# Shaping a minibinder against a Bacillota demethylase

The surface that the binder covers on this Bacillota demethylase is assembled from helices, a loop and a short stretch of strand. It mixes aromatic and aliphatic side chains with polar and charged ones.

The target sequence: MSIRKMKIQQGYIVYQIPAEEIVKLREADCFGNLCDSCNQTIEDTYYIPVLNWGMCKKCFDEWKETAIFYKEDTDFEELNIHWIEKWCDRLNISMTNTTFH

The starting design, a 92-residue helical minibinder: DKYEEQYKEALKELPNLPLEEAKIAIRRYAKWFVVDLHSQVRDEEQGLEFMNQVDKYGDAVNHAPNHEVLIARFKDYYGFLVAKREILRRQN

Predicted structure:
Amino acid sequence: MSIRKMKIQQGYIVYQIPAEEIVKLREADCFGNLCDSCNQTIEDTYYIPVLNWGMCKKCFDEWKETAIFYKEDTDFEELNIHWIEKWCDRLNISMTNTTFH
Amino acid sequence: DKYEEQYKEALKELPNLPLEEAKIAIRRYAKWFVVDLHSQVRDEEQGLEFMNQVDKYGDAVNHAPNHEVLIARFKDYYGFLVAKREILRRQN
């Protein structure tokens, strides 16, 4: 399975990371095993660069409904986008992108 | 030093915030410092390693069970950023 890169309605980038891929990233010290919002153990992880958080699906769905775009957060989001994509490239993790045909 | 001033102000404010709002405040404080420090890292490998360390300190803050632990972990996070800044100043 591959990581799915998506953009939410407010404009933020999010990565849906399946359990088999999050394990590889955890072994590289990129992620912990807890949802950053609810502290429950998670497997499938929604990584949110603007927060630098990994969330379970429930917490991600709740955040997505209330998220507000702040232009001043763009530099931090871009930094974390670069970080996750470089790690995926290093680990040979496939990524599906909404802009591919 | 704007980061030290902001840190002192954050420490004063954090006990007055609900726990989850305090976590958000720490994240907002740290992101500007992190972006600034990352812009000073010359080596891509060192930049990736720095961000892994940032993630570990951030995770510790995000999972703090109460204000006492949160503030202690914020102090550790700030201390890490200050130490990294000093390392970068010596390298550059």
């Amino acid at each position: 399975m591959s990581i799915r890169k998506m953009k939410i309605q407010q404009g933020y980038i999010v990565y849906q990371i399946p359990a088999e891929e999050i394990v590889k990233l955890r072994e590289a010290d990129c992620f912990g095993n807890l949802c950053d919002s609810c502290n429950q153990t998670i497997e499938d992880t929604y990584y949110i660069p603007v927060l630098n958080w990994g969330m379970c699906k429930k917490c991600f769905d709740e955040w997505k409904e209330t998220a507000i775009f702040y232009k001043e957060d763009t530099d931090f989001e871009e930094l974390n986008i670069h970080w996750i994509e470089k790690w995926c490239d290093r680990l040979n993790i496939s990524m599906t992108n909404t802009t591919f045909h | 030093d704007k980061y030290e001033e902001q840190y002192k102000e954050a420490l004063k404010e954090l006990p007055n915030l609900p726990l989850e709002e305090a976590k958000i405040a720490i994240r907002r404080y740290a992101k500007w410092f992190v972006v600034d420090l990352h812009s000073q890292v010359r080596d891509e490998e060192q930049g990736l390693e720095f961000m892994n360390q940032v993630d570990k300190y951030g995770d510790a803050v995000n999972h703090a069970p109460n204000h006492e632990v949160l503030i202690a972990r914020f102090k550790d996070y700030y201390g890490f950023l200050v130490a990294k800044r000093e390392i970068l100043r010596r390298q550059n």

All structures and binding outcomes here are computed predictions, not measurements. Each step mutates the running best, and only a change that improves on it is carried forward.

## Binder helices 2 and 3

Does V34A, in binder helix 2, enhance predicted binding? No, it reduces it. Alanine offers less hydrophobic surface than valine, but neither design has a reliable placement on the target, so no particular contact can be blamed.

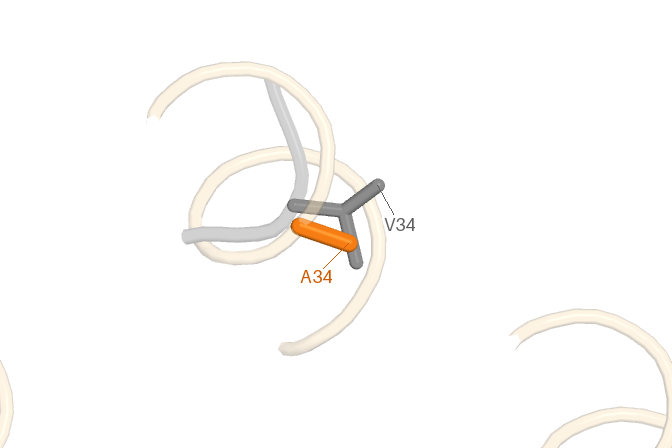
V34A, with the old binder laid onto the new pose, the old side chain gray and the new one orange; target residues, blue in close-ups, are too distant to appear. Dashes in these pictures mark polar contacts in a single prediction; the discussion ignores those that don't recur across predictions.

Is M51F, in helix 3, expected to raise binding? It isn't; it lowers it. A flexible side chain becomes a rigid ring, though with both complexes uncertain the cause stays open.

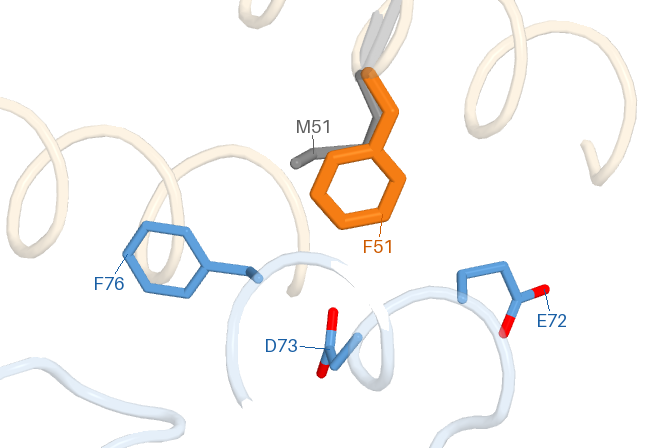
M51F, with the old binder laid onto the new pose, beside target E72, D73 and F76.

Does N62Y, also in helix 3, show enhanced predicted affinity over the running best? No, diminished. A small amide gives way to a bulky phenol, and again there is no trustworthy pose to explain the loss.

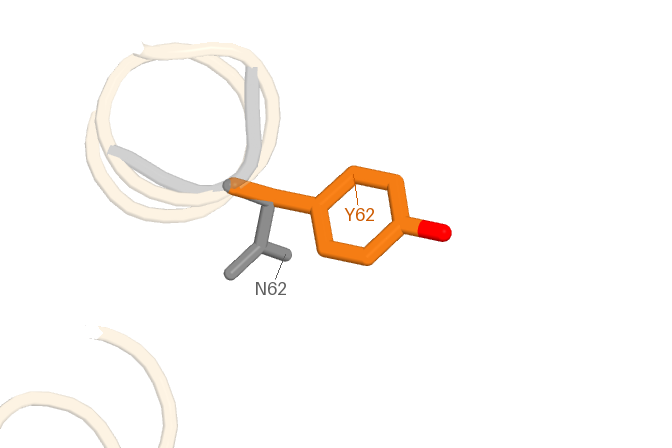
N62Y, overlaid in the new pose, with no target residue in range.

Would H38S in helix 2 and E44F in helix 3 together tighten or loosen the modelled grip? Loosen it. Neither mutation is tested alone, and the binding geometry remains unresolved.

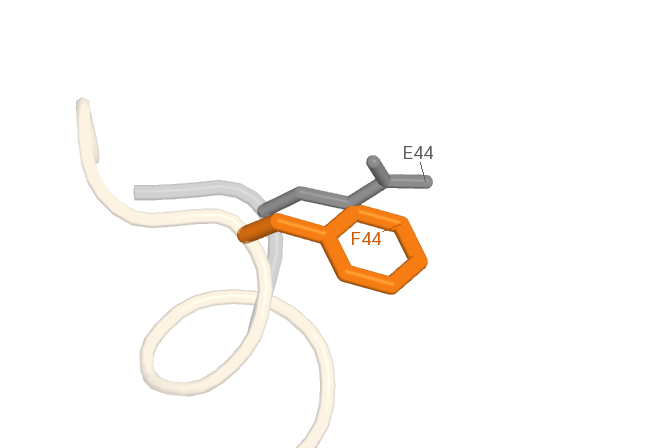
E44F, overlaid in the new pose, with no target residue nearby.

How does H63A, in helix 3, affect complex formation? Complex formation is predicted to be disfavoured. Alanine removes a ring that can both pack and hydrogen-bond, but these models cannot reliably identify its partners.

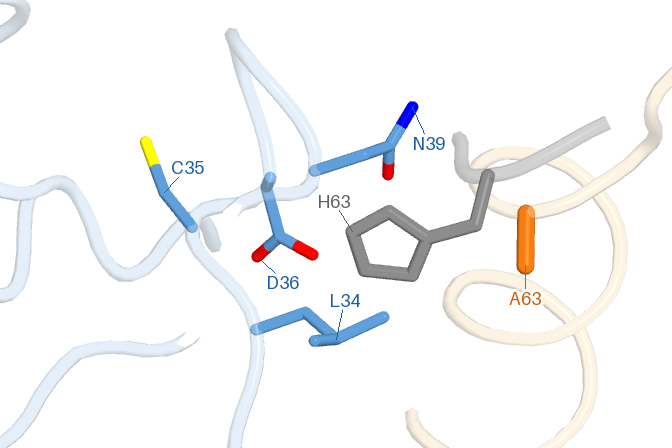
H63A beside target L34, C35, D36 and N39.

Do K31H in helix 2 and E44D in helix 3 enhance predicted binding? No, the pair reduces it. One mutation largely removes a positive charge and the other shortens an acid, with no dependable contacts to interpret.

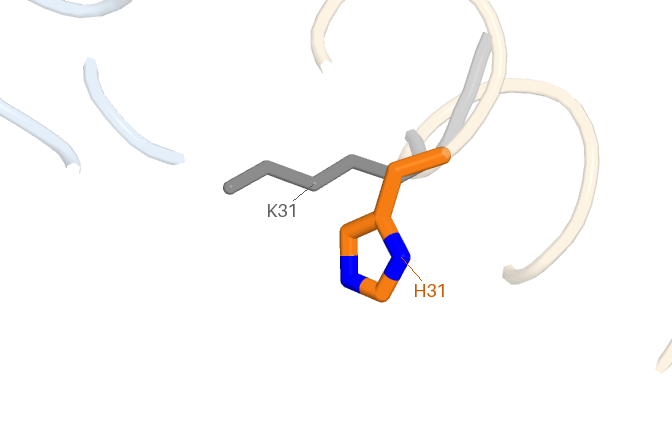
K31H, overlaid in the new pose, with no target residue close enough to draw.

Does E45D, in helix 3, raise computed binding? It doesn't; binding is about flat. The charge is preserved, the placement is still uncertain, and the starting design remains the running best.

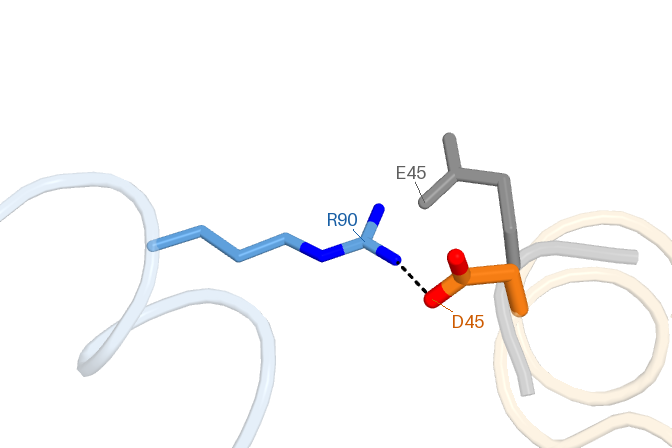
E45D beside target R90.

Does D55S, in helix 3, show enhanced predicted affinity? Yes, greatly enhanced. The binder now takes a well-defined position, with its S55 hydrogen-bonded to N52 on the target's strand. A small, neutral hydroxyl probably fits where a larger carboxylate is hard to accommodate. D55S is carried forward.

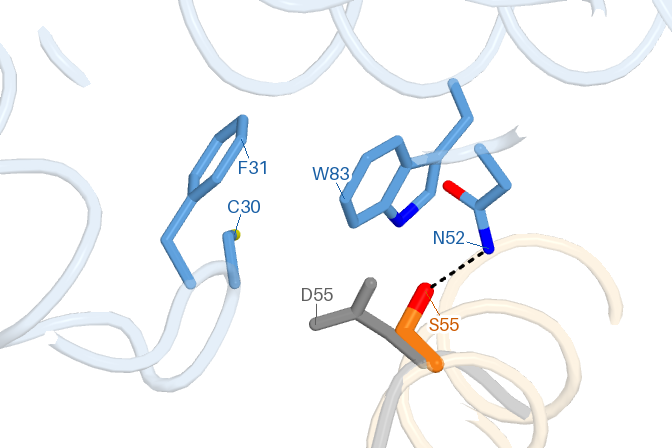
D55S among target C30, F31, N52 and W83.

## Around target E72 and K86

Would W32F, in helix 2, tighten or loosen the modelled grip? Tighten it. Tryptophan rests against target E72, whereas phenylalanine only grazes it. Binder R28 gains a salt bridge to E72, and binder N62 gains hydrogen bonds to the side chain and backbone of target D36. The smaller ring may let the binder settle more comfortably. W32F is kept.

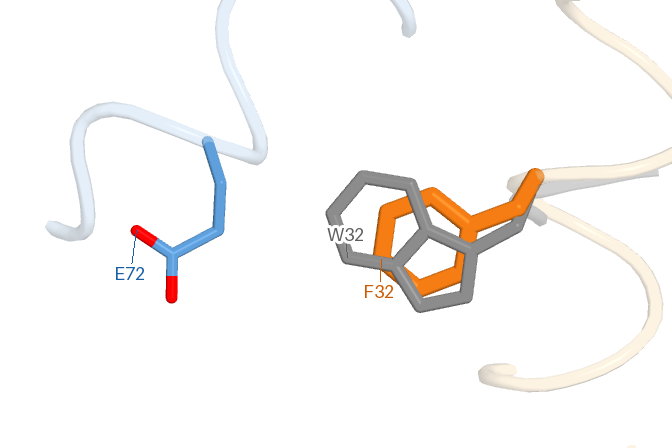
W32F beside target E72.

What does E44D alone do to complex formation? It is predicted to leave it essentially unaffected. The shorter acid keeps the salt bridge to target K86 and trades packing against that lysine for a hydrogen bond to target H82. Binder R28 loses its bridge to target E72, and binder L48 its contact with target R90. The binder retains E44.

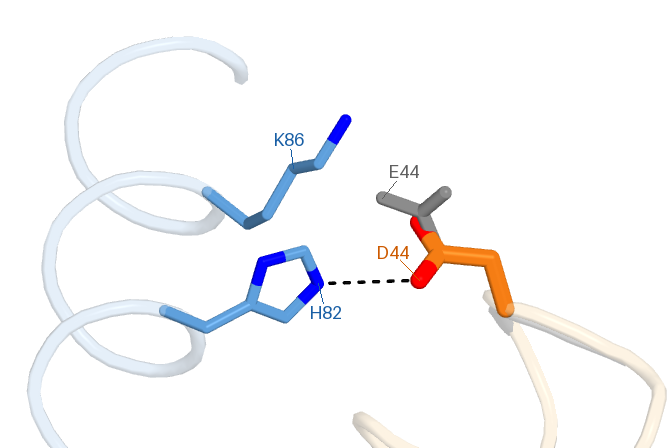
E44D beside target H82 and K86.

## The target loop around D36

Does H63S enhance predicted binding? No, it reduces it. Binder H63 lies against target L34, D36 and N39, hydrogen-bonding to D36 and N39. Serine scarcely reaches N39, and the bridge from binder R28 to target E72 also goes. Serine seems too short to cover this loop.

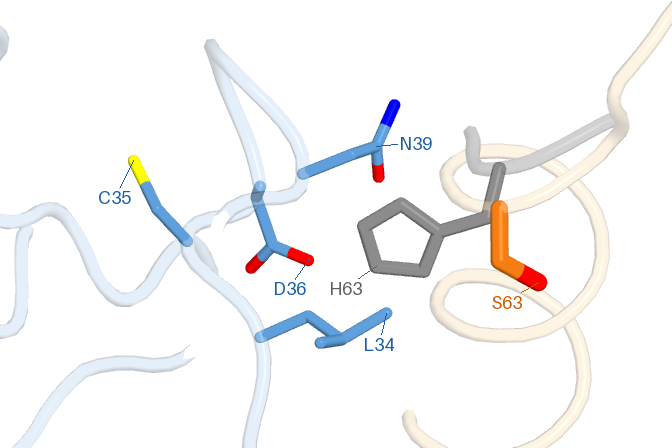
H63S beside target L34, C35, D36 and N39.

Are N62R and H63K together expected to raise binding? They aren't; they lower it. Binder R62 keeps asparagine's packing against target D36 and W53 and its bond to the D36 backbone, while a salt bridge replaces the side-chain hydrogen bond. Binder K63, however, only brushes target L34 and N39. Losing histidine's contacts plausibly outweighs the new charge pair, though neither mutation is isolated.

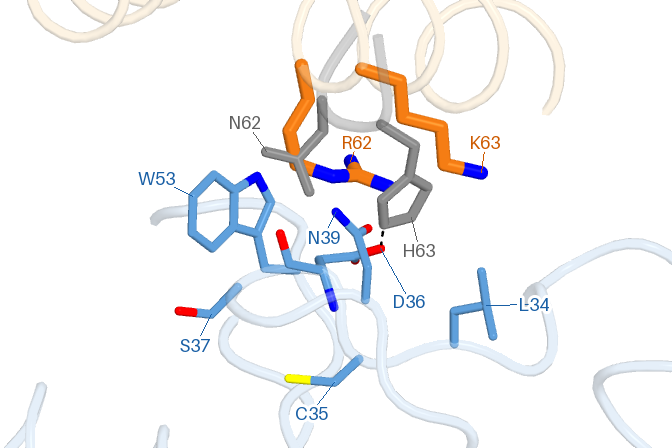
N62R and H63K with target L34, D36, N39 and W53.

Does D59R, in helix 3, show enhanced predicted affinity over the running best? Yes, by a wide margin. Binder D59 sits near target D36, another negative charge. Arginine instead hydrogen-bonds to the backbone of target C30 and lies along F31 and G32. Relief of repulsion and the new contacts probably both help, even as binder N62 loses its packing and backbone bond with D36, and binder R28 its bridge to target E72. D59R joins the running best.

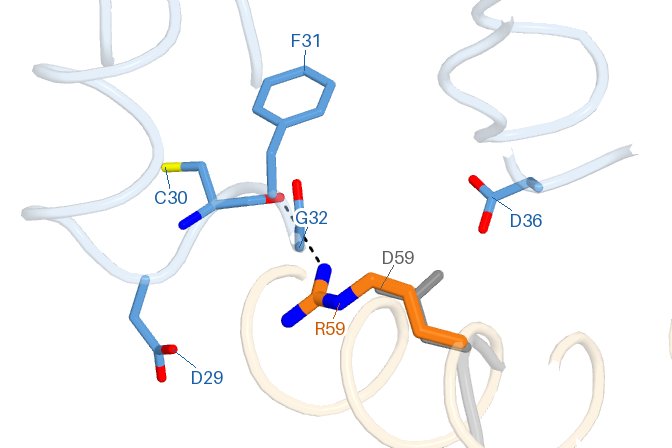
D59R beside target D29, C30, F31, G32 and D36.

## Target F76, W53 and the periphery

Would K31H alone tighten or loosen the modelled grip? Neither, likely. Histidine preserves contact with target F76 but gives up lysine's salt bridge to target D73. In possible compensation, binder R28 pairs with target E72 and D73, and binder R27 meets target L51. The binder retains K31.

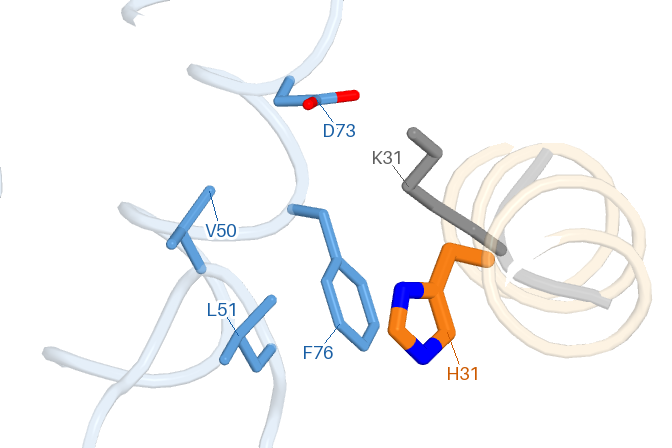
K31H among target V50, L51, D73 and F76.

How does L81M, in helix 4, affect complex formation? Little change is predicted. Neither side chain makes lasting contact with the target, and although binder H63 gains a hydrogen bond to target D36, the mutation is not kept.

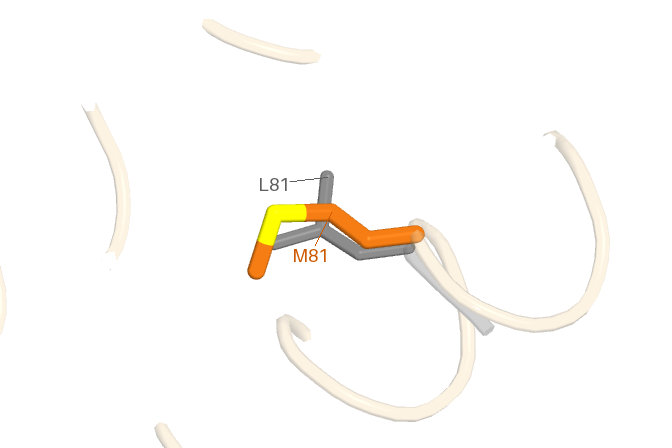
L81M, with no target residue near enough to show.

Does H63L enhance predicted binding? No, binding is about unaltered, so H63 stays. Leucine still fits against target L34 and N39 but loses the D36 contact and the hydrogen bond to N39, while binder N62 regains its bond to the D36 backbone. Since alanine and serine fare worse in earlier backgrounds, bulk that fits this loop may matter more than hydrogen bonding.

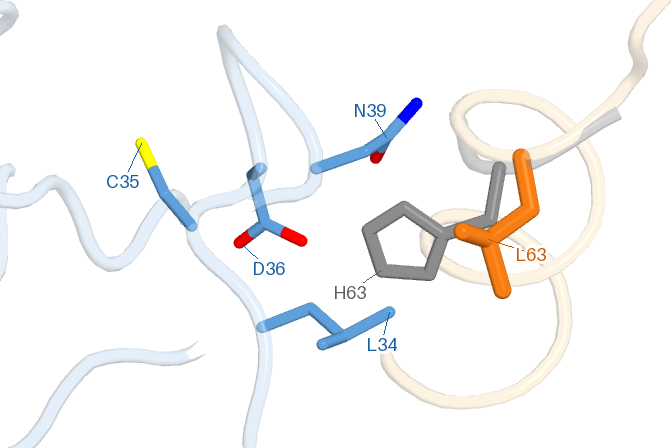
H63L beside target L34, C35, D36 and N39.

Do I24M and R27F, both in helix 2, raise computed binding? They do. Binder I24 has no steady partner, whereas M24 reaches target W53. Binder position 27 switches from W53 to target L51 and F76. Fuller nonpolar coverage of this hydrophobic patch is a likely reason, but the credit belongs to the pair, and both are carried forward.

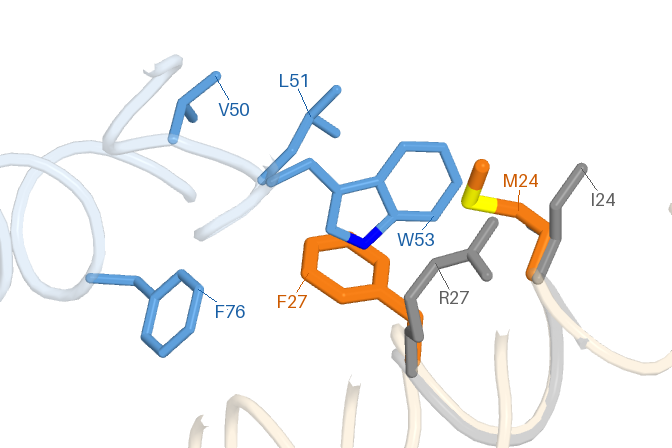
I24M and R27F among target V50, L51, W53 and F76.

## The target's strand and the helix bearing W83

Do F27I in helix 2 and L48M in helix 3 give enhanced predicted affinity? No, comparable. Binder I27 keeps target L51 and exchanges F76 for W53, while binder M48 adds target W87 to leucine's contacts with W83, K86 and R90. Binder E20 and K23 gain hydrogen bonds to the target loop, but binder H63 loses its packing against D36 and its bond to N39. The changes appear to balance, and neither mutation is kept.

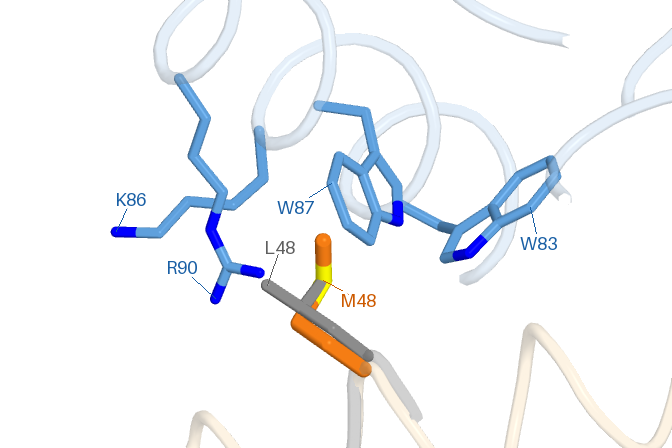
L48M beside target W83, K86, W87 and R90.

Would S55N tighten or loosen the modelled grip? Loosen it, severely. Asparagine still hydrogen-bonds to target N52 and adds contact with target W83, and binder H63 gains a bond to target D36. Yet the binder's own N52 loses its hydrogen bond to the backbone of target A28, and binder N62 its bond to D36. The similarly sized aspartate also fares far worse than serine, which suggests crowding and not charge alone.

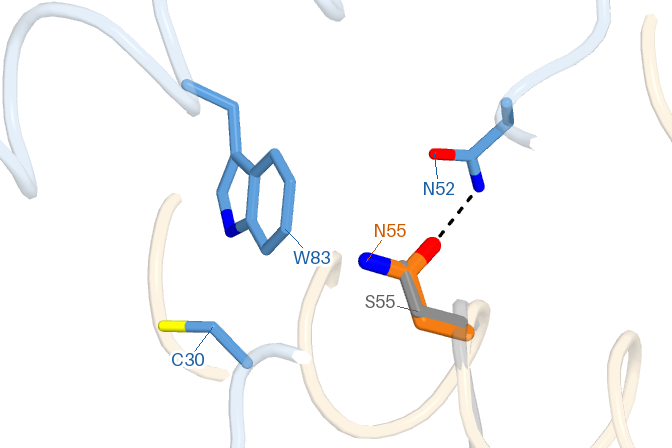
S55N among target C30, N52 and W83.

## The whole interface

The best design of the series carries I24M, R27F, W32F, D55S and D59R. It has a confidently modelled interface and is predicted to bind far better than the start.

Its sequence: DKYEEQYKEALKELPNLPLEEAKMAIFRYAKFFVVDLHSQVRDEEQGLEFMNQVSKYGRAVNHAPNHEVLIARFKDYYGFLVAKREILRRQN

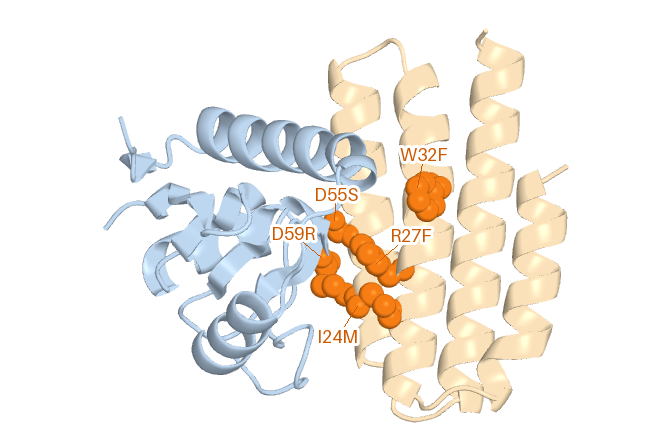
The final complex, with the target pale blue, the binder pale orange and side chains that differ from the start as orange spheres.

What does this target want from a binder? The predictions most strongly favour a small serine at binder position 55, facing target N52, and arginine at 59, against the loop from target C30 to G32. Further along that loop, they favour binder N62 bonded to target D36, with histidine or leucine at 63. On helix 2 they favour phenylalanine over tryptophan at 32, and the nonpolar pair M24 and F27 over target L51, W53 and F76.

Other contacts in the final model support these. Binder K31, V34 and V35 gather around target F76, binder H38 and M51 meet target L79, and binder L48 and M51 cover target W83. Binder N52 hydrogen-bonds to target W83, W87 and the A28 backbone, while binder K31, E44 and E45 pair with target D73, K86 and R90 respectively.

The predictions argue against aspartate or asparagine at binder position 55, an acid at 59 near target D36, and very short side chains at 63. They also favour judging a mutation across the whole interface, since a contact gained locally can come with others lost further away.